Interviewer: The target is a phosphoesterase from a Candidatus Helarchaeota archaeon, with this sequence: MILLVIGDFHIPDREKEIPFEIMQKIQNSKFDLILCTGDLTDPEIFNRLQSIAPVKNVIGNMDYYFGSREFPRSILVELDKYRIGLIHGTGIRPRGSPEQLAKIAYKMRVDILISGHTHAQSVRLHNHILLLNPGSATGSWGGGPSTGIPSFQILSEINNKLKISSTFLKSGRLSSQINIFNLETRELE

The starting minibinder is: SIEEKTEEKIKQYKQLIKEYKRKLKFMVKKGFSKEEILEIAKNAVDDAEEFLEEIKKLVKKLQ

Modelled complex:
Amino acid sequence: MILLVIGDFHIPDREKEIPFEIMQKIQNSKFDLILCTGDLTDPEIFNRLQSIAPVKNVIGNMDYYFGSREFPRSILVELDKYRIGLIHGTGIRPRGSPEQLAKIAYKMRVDILISGHTHAQSVRLHNHILLLNPGSATGSWGGGPSTGIPSFQILSEINNKLKISSTFLKSGRLSSQINIFNLETRELE
Amino acid sequence: SIEEKTEEKIKQYKQLIKEYKRKLKFMVKKGFSKEEILEIAKNAVDDAEEFLEEIKKLVKKLQ
């Protein structure tokens, strides 16, 4: 199982296009599922992602009409040994609060909560709940914690461990940081 | 410079308002409930408050 985690494109209002290096990387990779945190806001972005792999997308605070499509506020992905929650992160104060996100994850009964909205890529462990944020795929400006760095994440399950590859585009080059989440102990290694 | 950072924040704020205006207009046209529309308006206020905090940070760097 290989998952792409991506979102906060803000095309065309804030950024014109997905960076070439990011689009090339994800098009040349194989994914079983794309988990999108929303804020596209052009419906064509969903179509482009869907051409790569099946997409589960949540509605972001800037998303509006998508024709006949309606995206939920939250999605639960049930896997054999763990559960993933997917939300955008709208309304959380402070923006991106780990404490508030952990409360949501607990209420959703998930082991992993994926959220966006902050435009700041992160991997955090909070009380055995893994909190993931892919950041902004375009490096779009956002609220307080935003970085301006285009980014996404790839999740790969190997045995009872989840590899999190946090990839970001800086100075025209893709770099990655790796974290390993142990699905039995619920700890980062 | 502080002037350049301030101009960029103003540009971002104007765009933010334009985006919320577009979304709220769409919701009214499509007959969304009062509760749904007010929720989006509350999100707009929350975002505006965050941008105010960013401006306060820039002002603190002035003398």

Designer: All structures and outcomes here come from comparing computed models of the complex, and none is measured.

Interviewer: The first candidate is p.Glu19Thr + p.Phe51Ser. Binder Glu19 forms a salt bridge with target Arg14 beside the like-charged Asp13, and binder Phe51 rests on target Trp141. What happens?

Designer: It ranks lower, so the starting design remains the parent. Thr19 touches target Met62 and Tyr64, while Ser51 has no stable partner. Losing the salt bridge and aromatic packing probably outweighs any relief from repulsion.

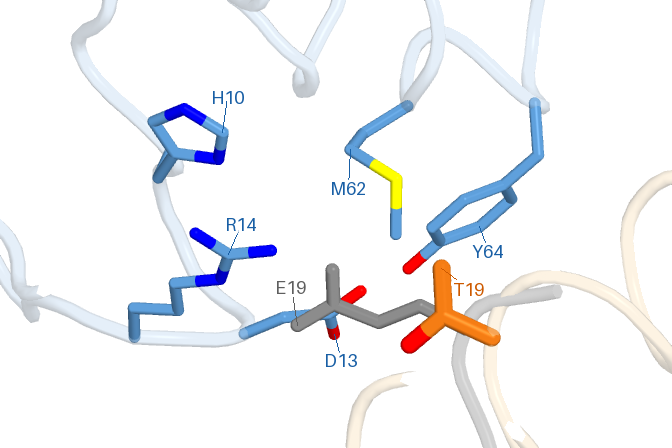
The edit p.Glu19Thr, old side chain gray and new orange, with target Asp13, Arg14, Met62 and Tyr64 in blue. The close-ups each come from a single predicted structure, whose polar contacts are dashed; the text follows the consensus of the predictions, so the two can differ.

Interviewer: What about p.Lys23Ile + p.Phe26Arg? Binder Lys23 hydrogen-bonds to the backbone of target Asn61 and Asp63, and binder Phe26 lies against target Tyr64 and Tyr65.

Designer: This is a better predicted binder and becomes the parent. Ile23 meets target Met62 and Tyr65, Arg26 stays against that tyrosine, and binder Met27 and Ile40 reach target Tyr64. Nonpolar packing may suit this patch, though neither edit is isolated.

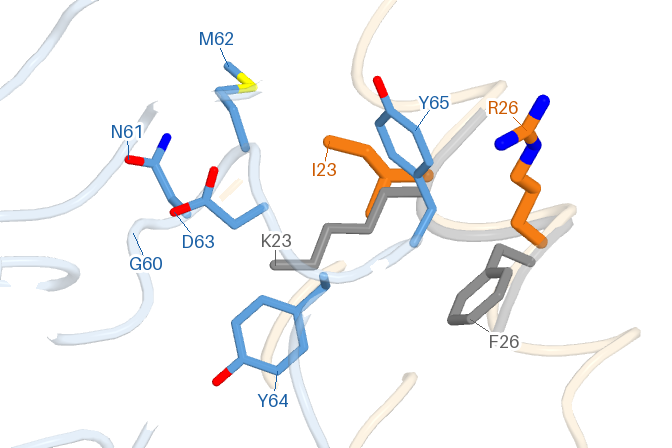
The edits p.Lys23Ile + p.Phe26Arg beside target residues Gly60 through Tyr65.

Interviewer: And p.Arg26Tyr, replacing the arginine against target Tyr65?

Designer: That is a predicted loss. Tyr26 touches target Tyr64 and Tyr65 and bonds to the backbone of Tyr65 and Phe66. However, binder Lys9 and Tyr20 lose their hydrogen bonds to target Gly142 and Asn61, so accommodating the ring may disturb the fit elsewhere.

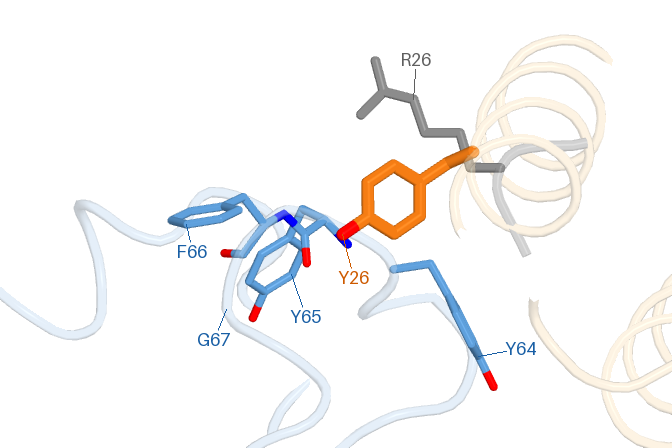
The edit p.Arg26Tyr with target Tyr64, Tyr65, Phe66 and Gly67.

Interviewer: Binder Glu54 hydrogen-bonds to the backbone of target Gly144. How does p.Glu54Leu fare?

Designer: It ranks about level and is not kept. Leu54 lies against target Gly143 and Gly144, and binder Lys9 loses its backbone bond. The packing perhaps offsets the missing hydrogen bonds.

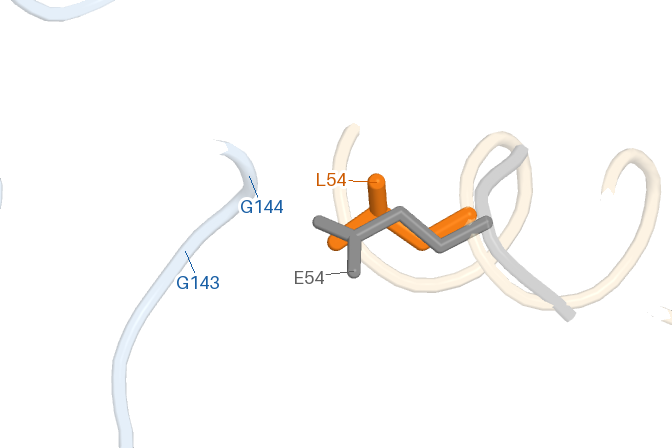
The edit p.Glu54Leu next to target Gly143 and Gly144.

Interviewer: In the binder's second helix, Asn43 touches target Thr90. What does p.Asn43Ile do?

Designer: It outperforms the parent in silico and is carried forward. Ile43 touches the same threonine, and binder Glu50 gains a hydrogen bond to the backbone of target Arg95. A branched, uncharged side chain may seat this helix better.

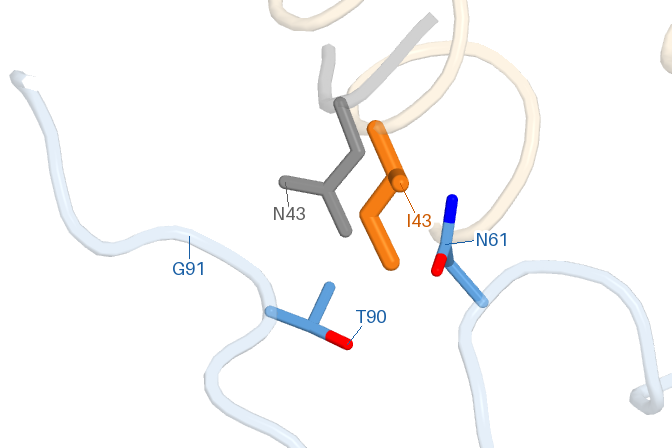
The edit p.Asn43Ile near target Asn61, Thr90 and Gly91.

Interviewer: Next is p.Ile40Ala + p.Ile43Thr. These binder isoleucines contact target Tyr64 and Thr90, respectively.

Designer: The prediction is about unchanged, and the parent stays. Ala40 still reaches target Tyr64, and Thr43 hydrogen-bonds to it, while binder Asp46 loses its salt bridge to target Arg93. These changes may cancel, and threonine preserves isoleucine's branched shape.

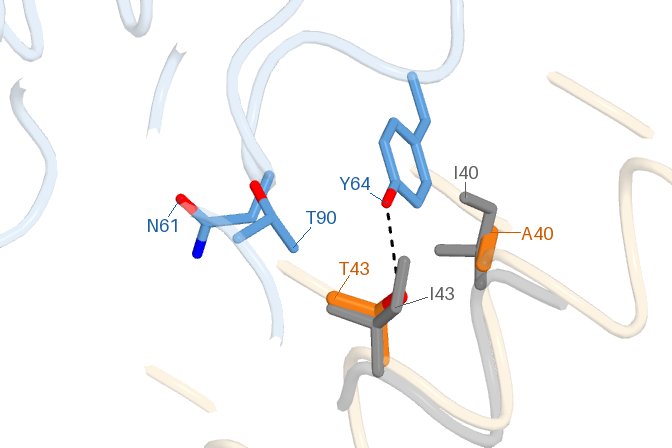
The edits p.Ile40Ala + p.Ile43Thr with target Asn61, Tyr64 and Thr90.

Interviewer: Gln12, in the binder's first helix, leans on target Trp141. What comes of p.Gln12Phe?

Designer: A large predicted loss. Phe12 touches target Trp141, Gly142 and Gly143, while binder Lys9 loses its bond to Gly142. That bond also disappears with the neutral p.Glu54Leu, so the contacts don't explain the size of the drop. The rigid ring might crowd the loop.

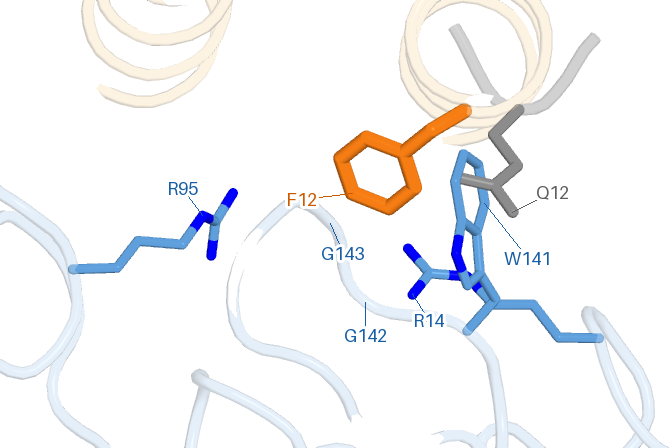
The edit p.Gln12Phe among target Arg14, Arg95, Trp141, Gly142 and Gly143.

Interviewer: How about p.Val45Glu, at a second-helix position with no lasting target contact?

Designer: It roughly ties with the parent, which stays. Glu45 finds no partner either, which probably explains why the added charge matters little.

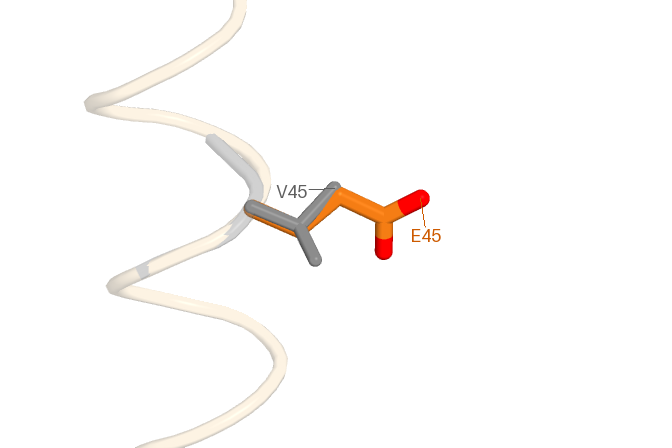
The edit p.Val45Glu, with no target residue near enough to draw.

Interviewer: Phe32, in the binder's loop, sits against target Tyr65 and Arg69. What about p.Phe32Trp?

Designer: There is no clear predicted change, so Phe32 remains. Trp32 holds on to target Arg69 and trades Tyr65 for Tyr64. Other packing appears as some hydrogen bonds vanish, seemingly an even exchange.

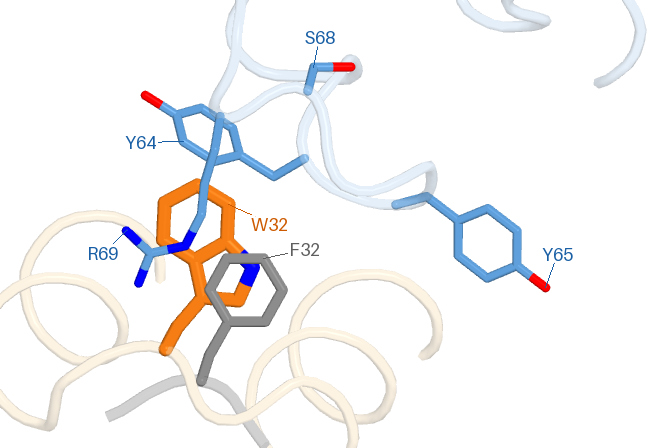
The edit p.Phe32Trp beside target Tyr64, Tyr65, Ser68 and Arg69.

Interviewer: Consider p.Arg26Tyr + p.Ile43Asp. In this parent, binder Arg26 hydrogen-bonds to target Tyr65, and binder Ile43 rests on target Thr90.

Designer: The candidate underperforms in silico. Tyr26 packs against target Tyr65 without the bond, and Asp43 forms a salt bridge with target Arg93. Binder Lys9 and Tyr20 lose their hydrogen bonds, as with p.Arg26Tyr alone, so the tyrosine may contribute. The aspartate's share is unknown.

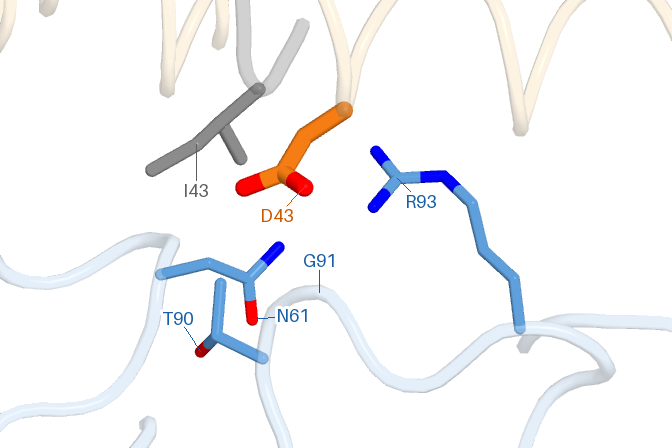
The edit p.Ile43Asp with target Asn61, Thr90, Gly91 and Arg93.

Interviewer: And p.Met27Phe + p.Asp46His? Binder Met27 touches target Tyr65, and binder Asp46 pairs with the charge of target Arg93.

Designer: That is a poorer predicted binder. Phe27 only grazes target Tyr64, and His46 offers target Arg93 a hydrogen bond and packing in place of the salt bridge. Reduced contact around target Tyr65 and the lost charge pairing could both matter.

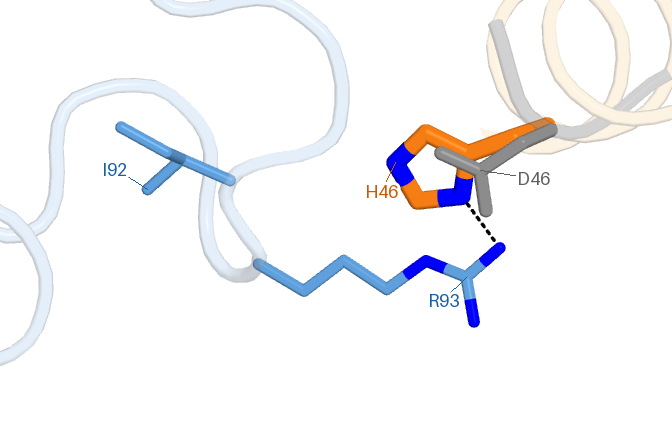
The edit p.Asp46His next to target Ile92 and Arg93.

Interviewer: What does p.Arg26Ala do, given that the arginine both touches and hydrogen-bonds to target Tyr65?

Designer: The ranking hardly moves, and the parent keeps Arg26. Ala26 still contacts that tyrosine, so the arginine's bond looks dispensable. The earlier gain may owe more to Ile23, or to removing Phe26, than to arginine itself.

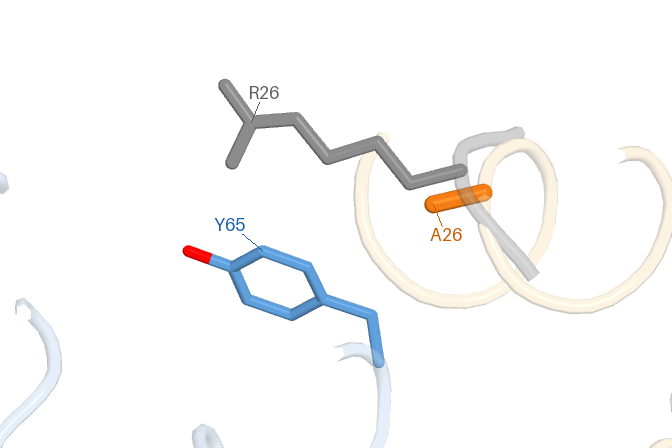
The edit p.Arg26Ala beside target Tyr65.

Interviewer: Then comes p.Lys21Ser + p.Lys30Asp, in the first helix. Binder Lys21 has no regular partner, and binder Lys30 bonds to the backbone of target Tyr65.

Designer: It ranks higher and becomes the parent. Ser21 stays out of contact, while Asp30 packs against target Tyr65 and hydrogen-bonds to it. Binder Leu16 and Glu19 also reach target Met62, and binder Glu39 bonds to target Tyr64. Asp30 seems the likelier cause, but neither edit appears alone.

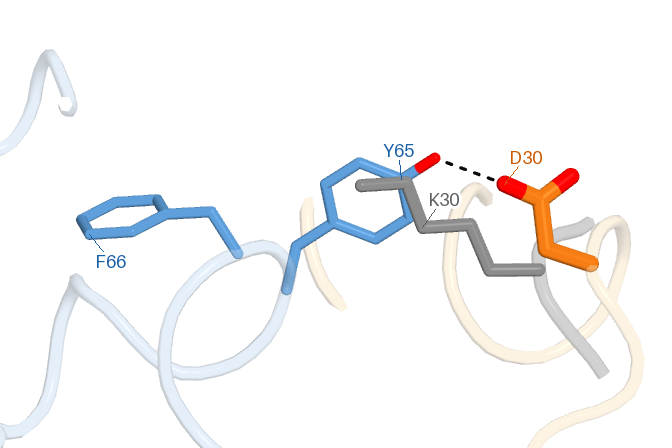
The edit p.Lys30Asp with target Tyr65 and Phe66.

Interviewer: What about p.Glu39Ala + p.Asp47Asn? Binder Glu39 hydrogen-bonds to target Tyr64 and forms a salt bridge with Arg73. Binder Asp47 does likewise with target Asn61 and Arg95.

Designer: It ranks far lower. The binder cannot be placed reliably, so there are no new contacts to describe. Removing acids that face target arginines plausibly takes away important anchoring, though either edit could dominate.

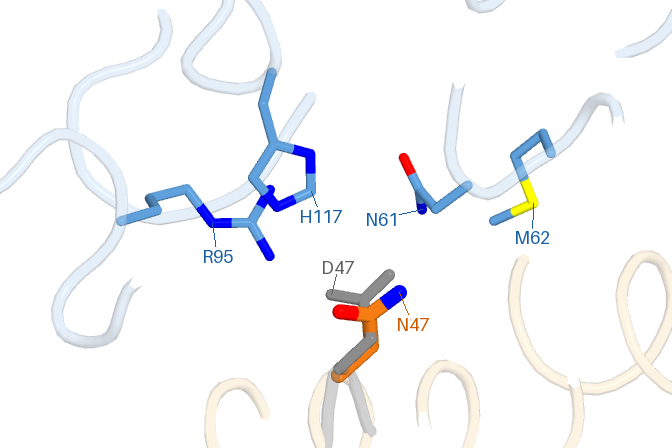
The edit p.Asp47Asn, overlaid on the parent's pose, with target Asn61, Met62, Arg95 and His117.

Interviewer: How does p.Ile23Val + p.Asp47Glu fare? Binder Ile23 sits on target Met62, and binder Asp47 has the partners just described.

Designer: The result is a predicted loss. Val23 touches target Met62 and Tyr65. Glu47 hydrogen-bonds to target Asn61 and His117 but no longer pairs with Arg95, and binder Asp30 leaves target Tyr65. Both edits preserve chemistry, so side-chain length probably matters at one or both sites.

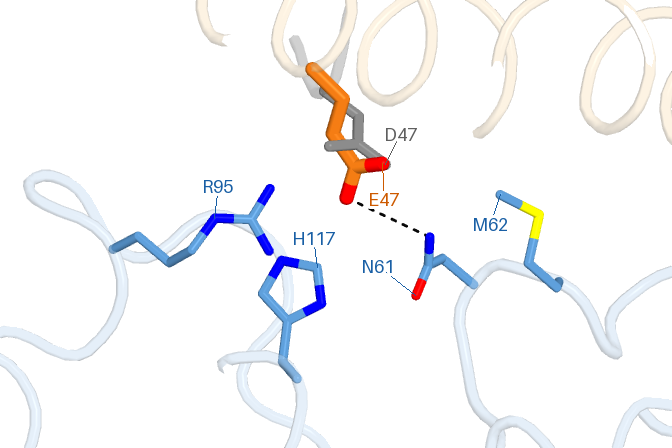
The edit p.Asp47Glu among target Asn61, Met62, Arg95 and His117.

Interviewer: And p.Glu50Ala + p.Phe51Met? Binder Glu50 touches target Arg93 and engages both the charge and backbone of Arg95. Binder Phe51 covers target Trp141, Gly142 and Gly143.

Designer: This is a far poorer predicted binder. Ala50 touches target Trp141 and Gly143, Met51 retains only the tryptophan, and binder Asp46 loses its backbone hydrogen bond to target Arg93. The likely cost is a looser hold on the arginine loop, together with the missing aromatic ring.

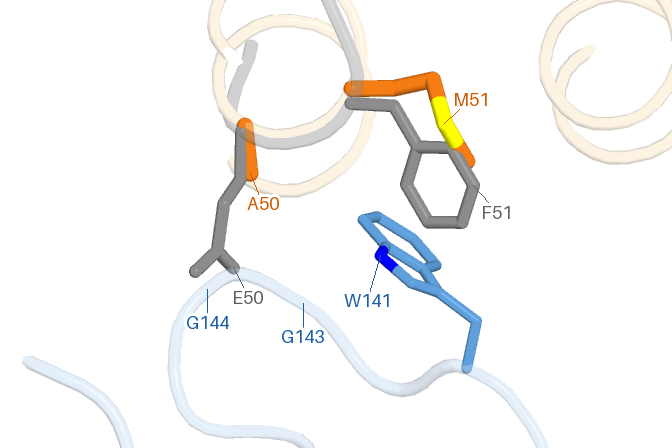
The edits p.Glu50Ala + p.Phe51Met, with the parent overlaid on the new pose, near target Trp141, Gly143 and Gly144.

Interviewer: Which design is best overall?

Designer: The one carrying p.Lys21Ser + p.Lys23Ile + p.Phe26Arg + p.Lys30Asp + p.Asn43Ile. It ranks far higher than the start, and its interface is confidently predicted. Its sequence is: SIEEKTEEKIKQYKQLIKEYSRILKRMVKDGFSKEEILEIAKIAVDDAEEFLEEIKKLVKKLQ

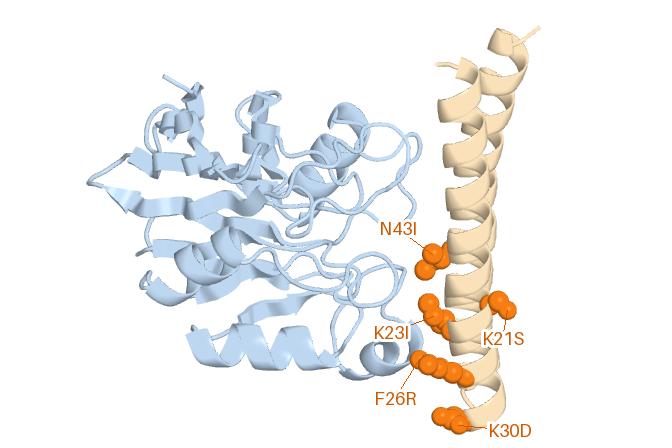
The whole final complex, target pale blue and binder pale orange, with side chains that differ from the start as orange spheres.

Interviewer: What does this target want from a binder?

Designer: The predictions favor acids along the second helix, facing the target's arginines. Binder Glu36 pairs with target Arg69, and binder Glu39 with target Arg73. Binder Asp46, Glu49 and Glu53 meet target Arg93, while binder Asp47 and Glu50 meet target Arg95. Positions 39, 47 and 50 look most sensitive, although that evidence comes from paired edits.

They also favor nonpolar packing over target Met62, Tyr64 and Tyr65, supplied by binder Leu16, Ile23, Met27, Phe32 and Ile40, with hydrogen bonds from binder Tyr20 and Asp30. An uncharged, branched residue suits binder position 43, near target Thr90. Against target Trp141, the favored binder residues are Gln12 and Phe51. Binder positions 32, 45 and 54 tolerate the substitutions tried, and position 26 accepts alanine.

The predictions argue against phenylalanine at binder position 12, tyrosine at 26, and combinations that remove the central acids, lengthen Asp47 or replace Phe51. Extra contacts at an edited residue can accompany a predicted loss, so each edit is best judged across the whole interface.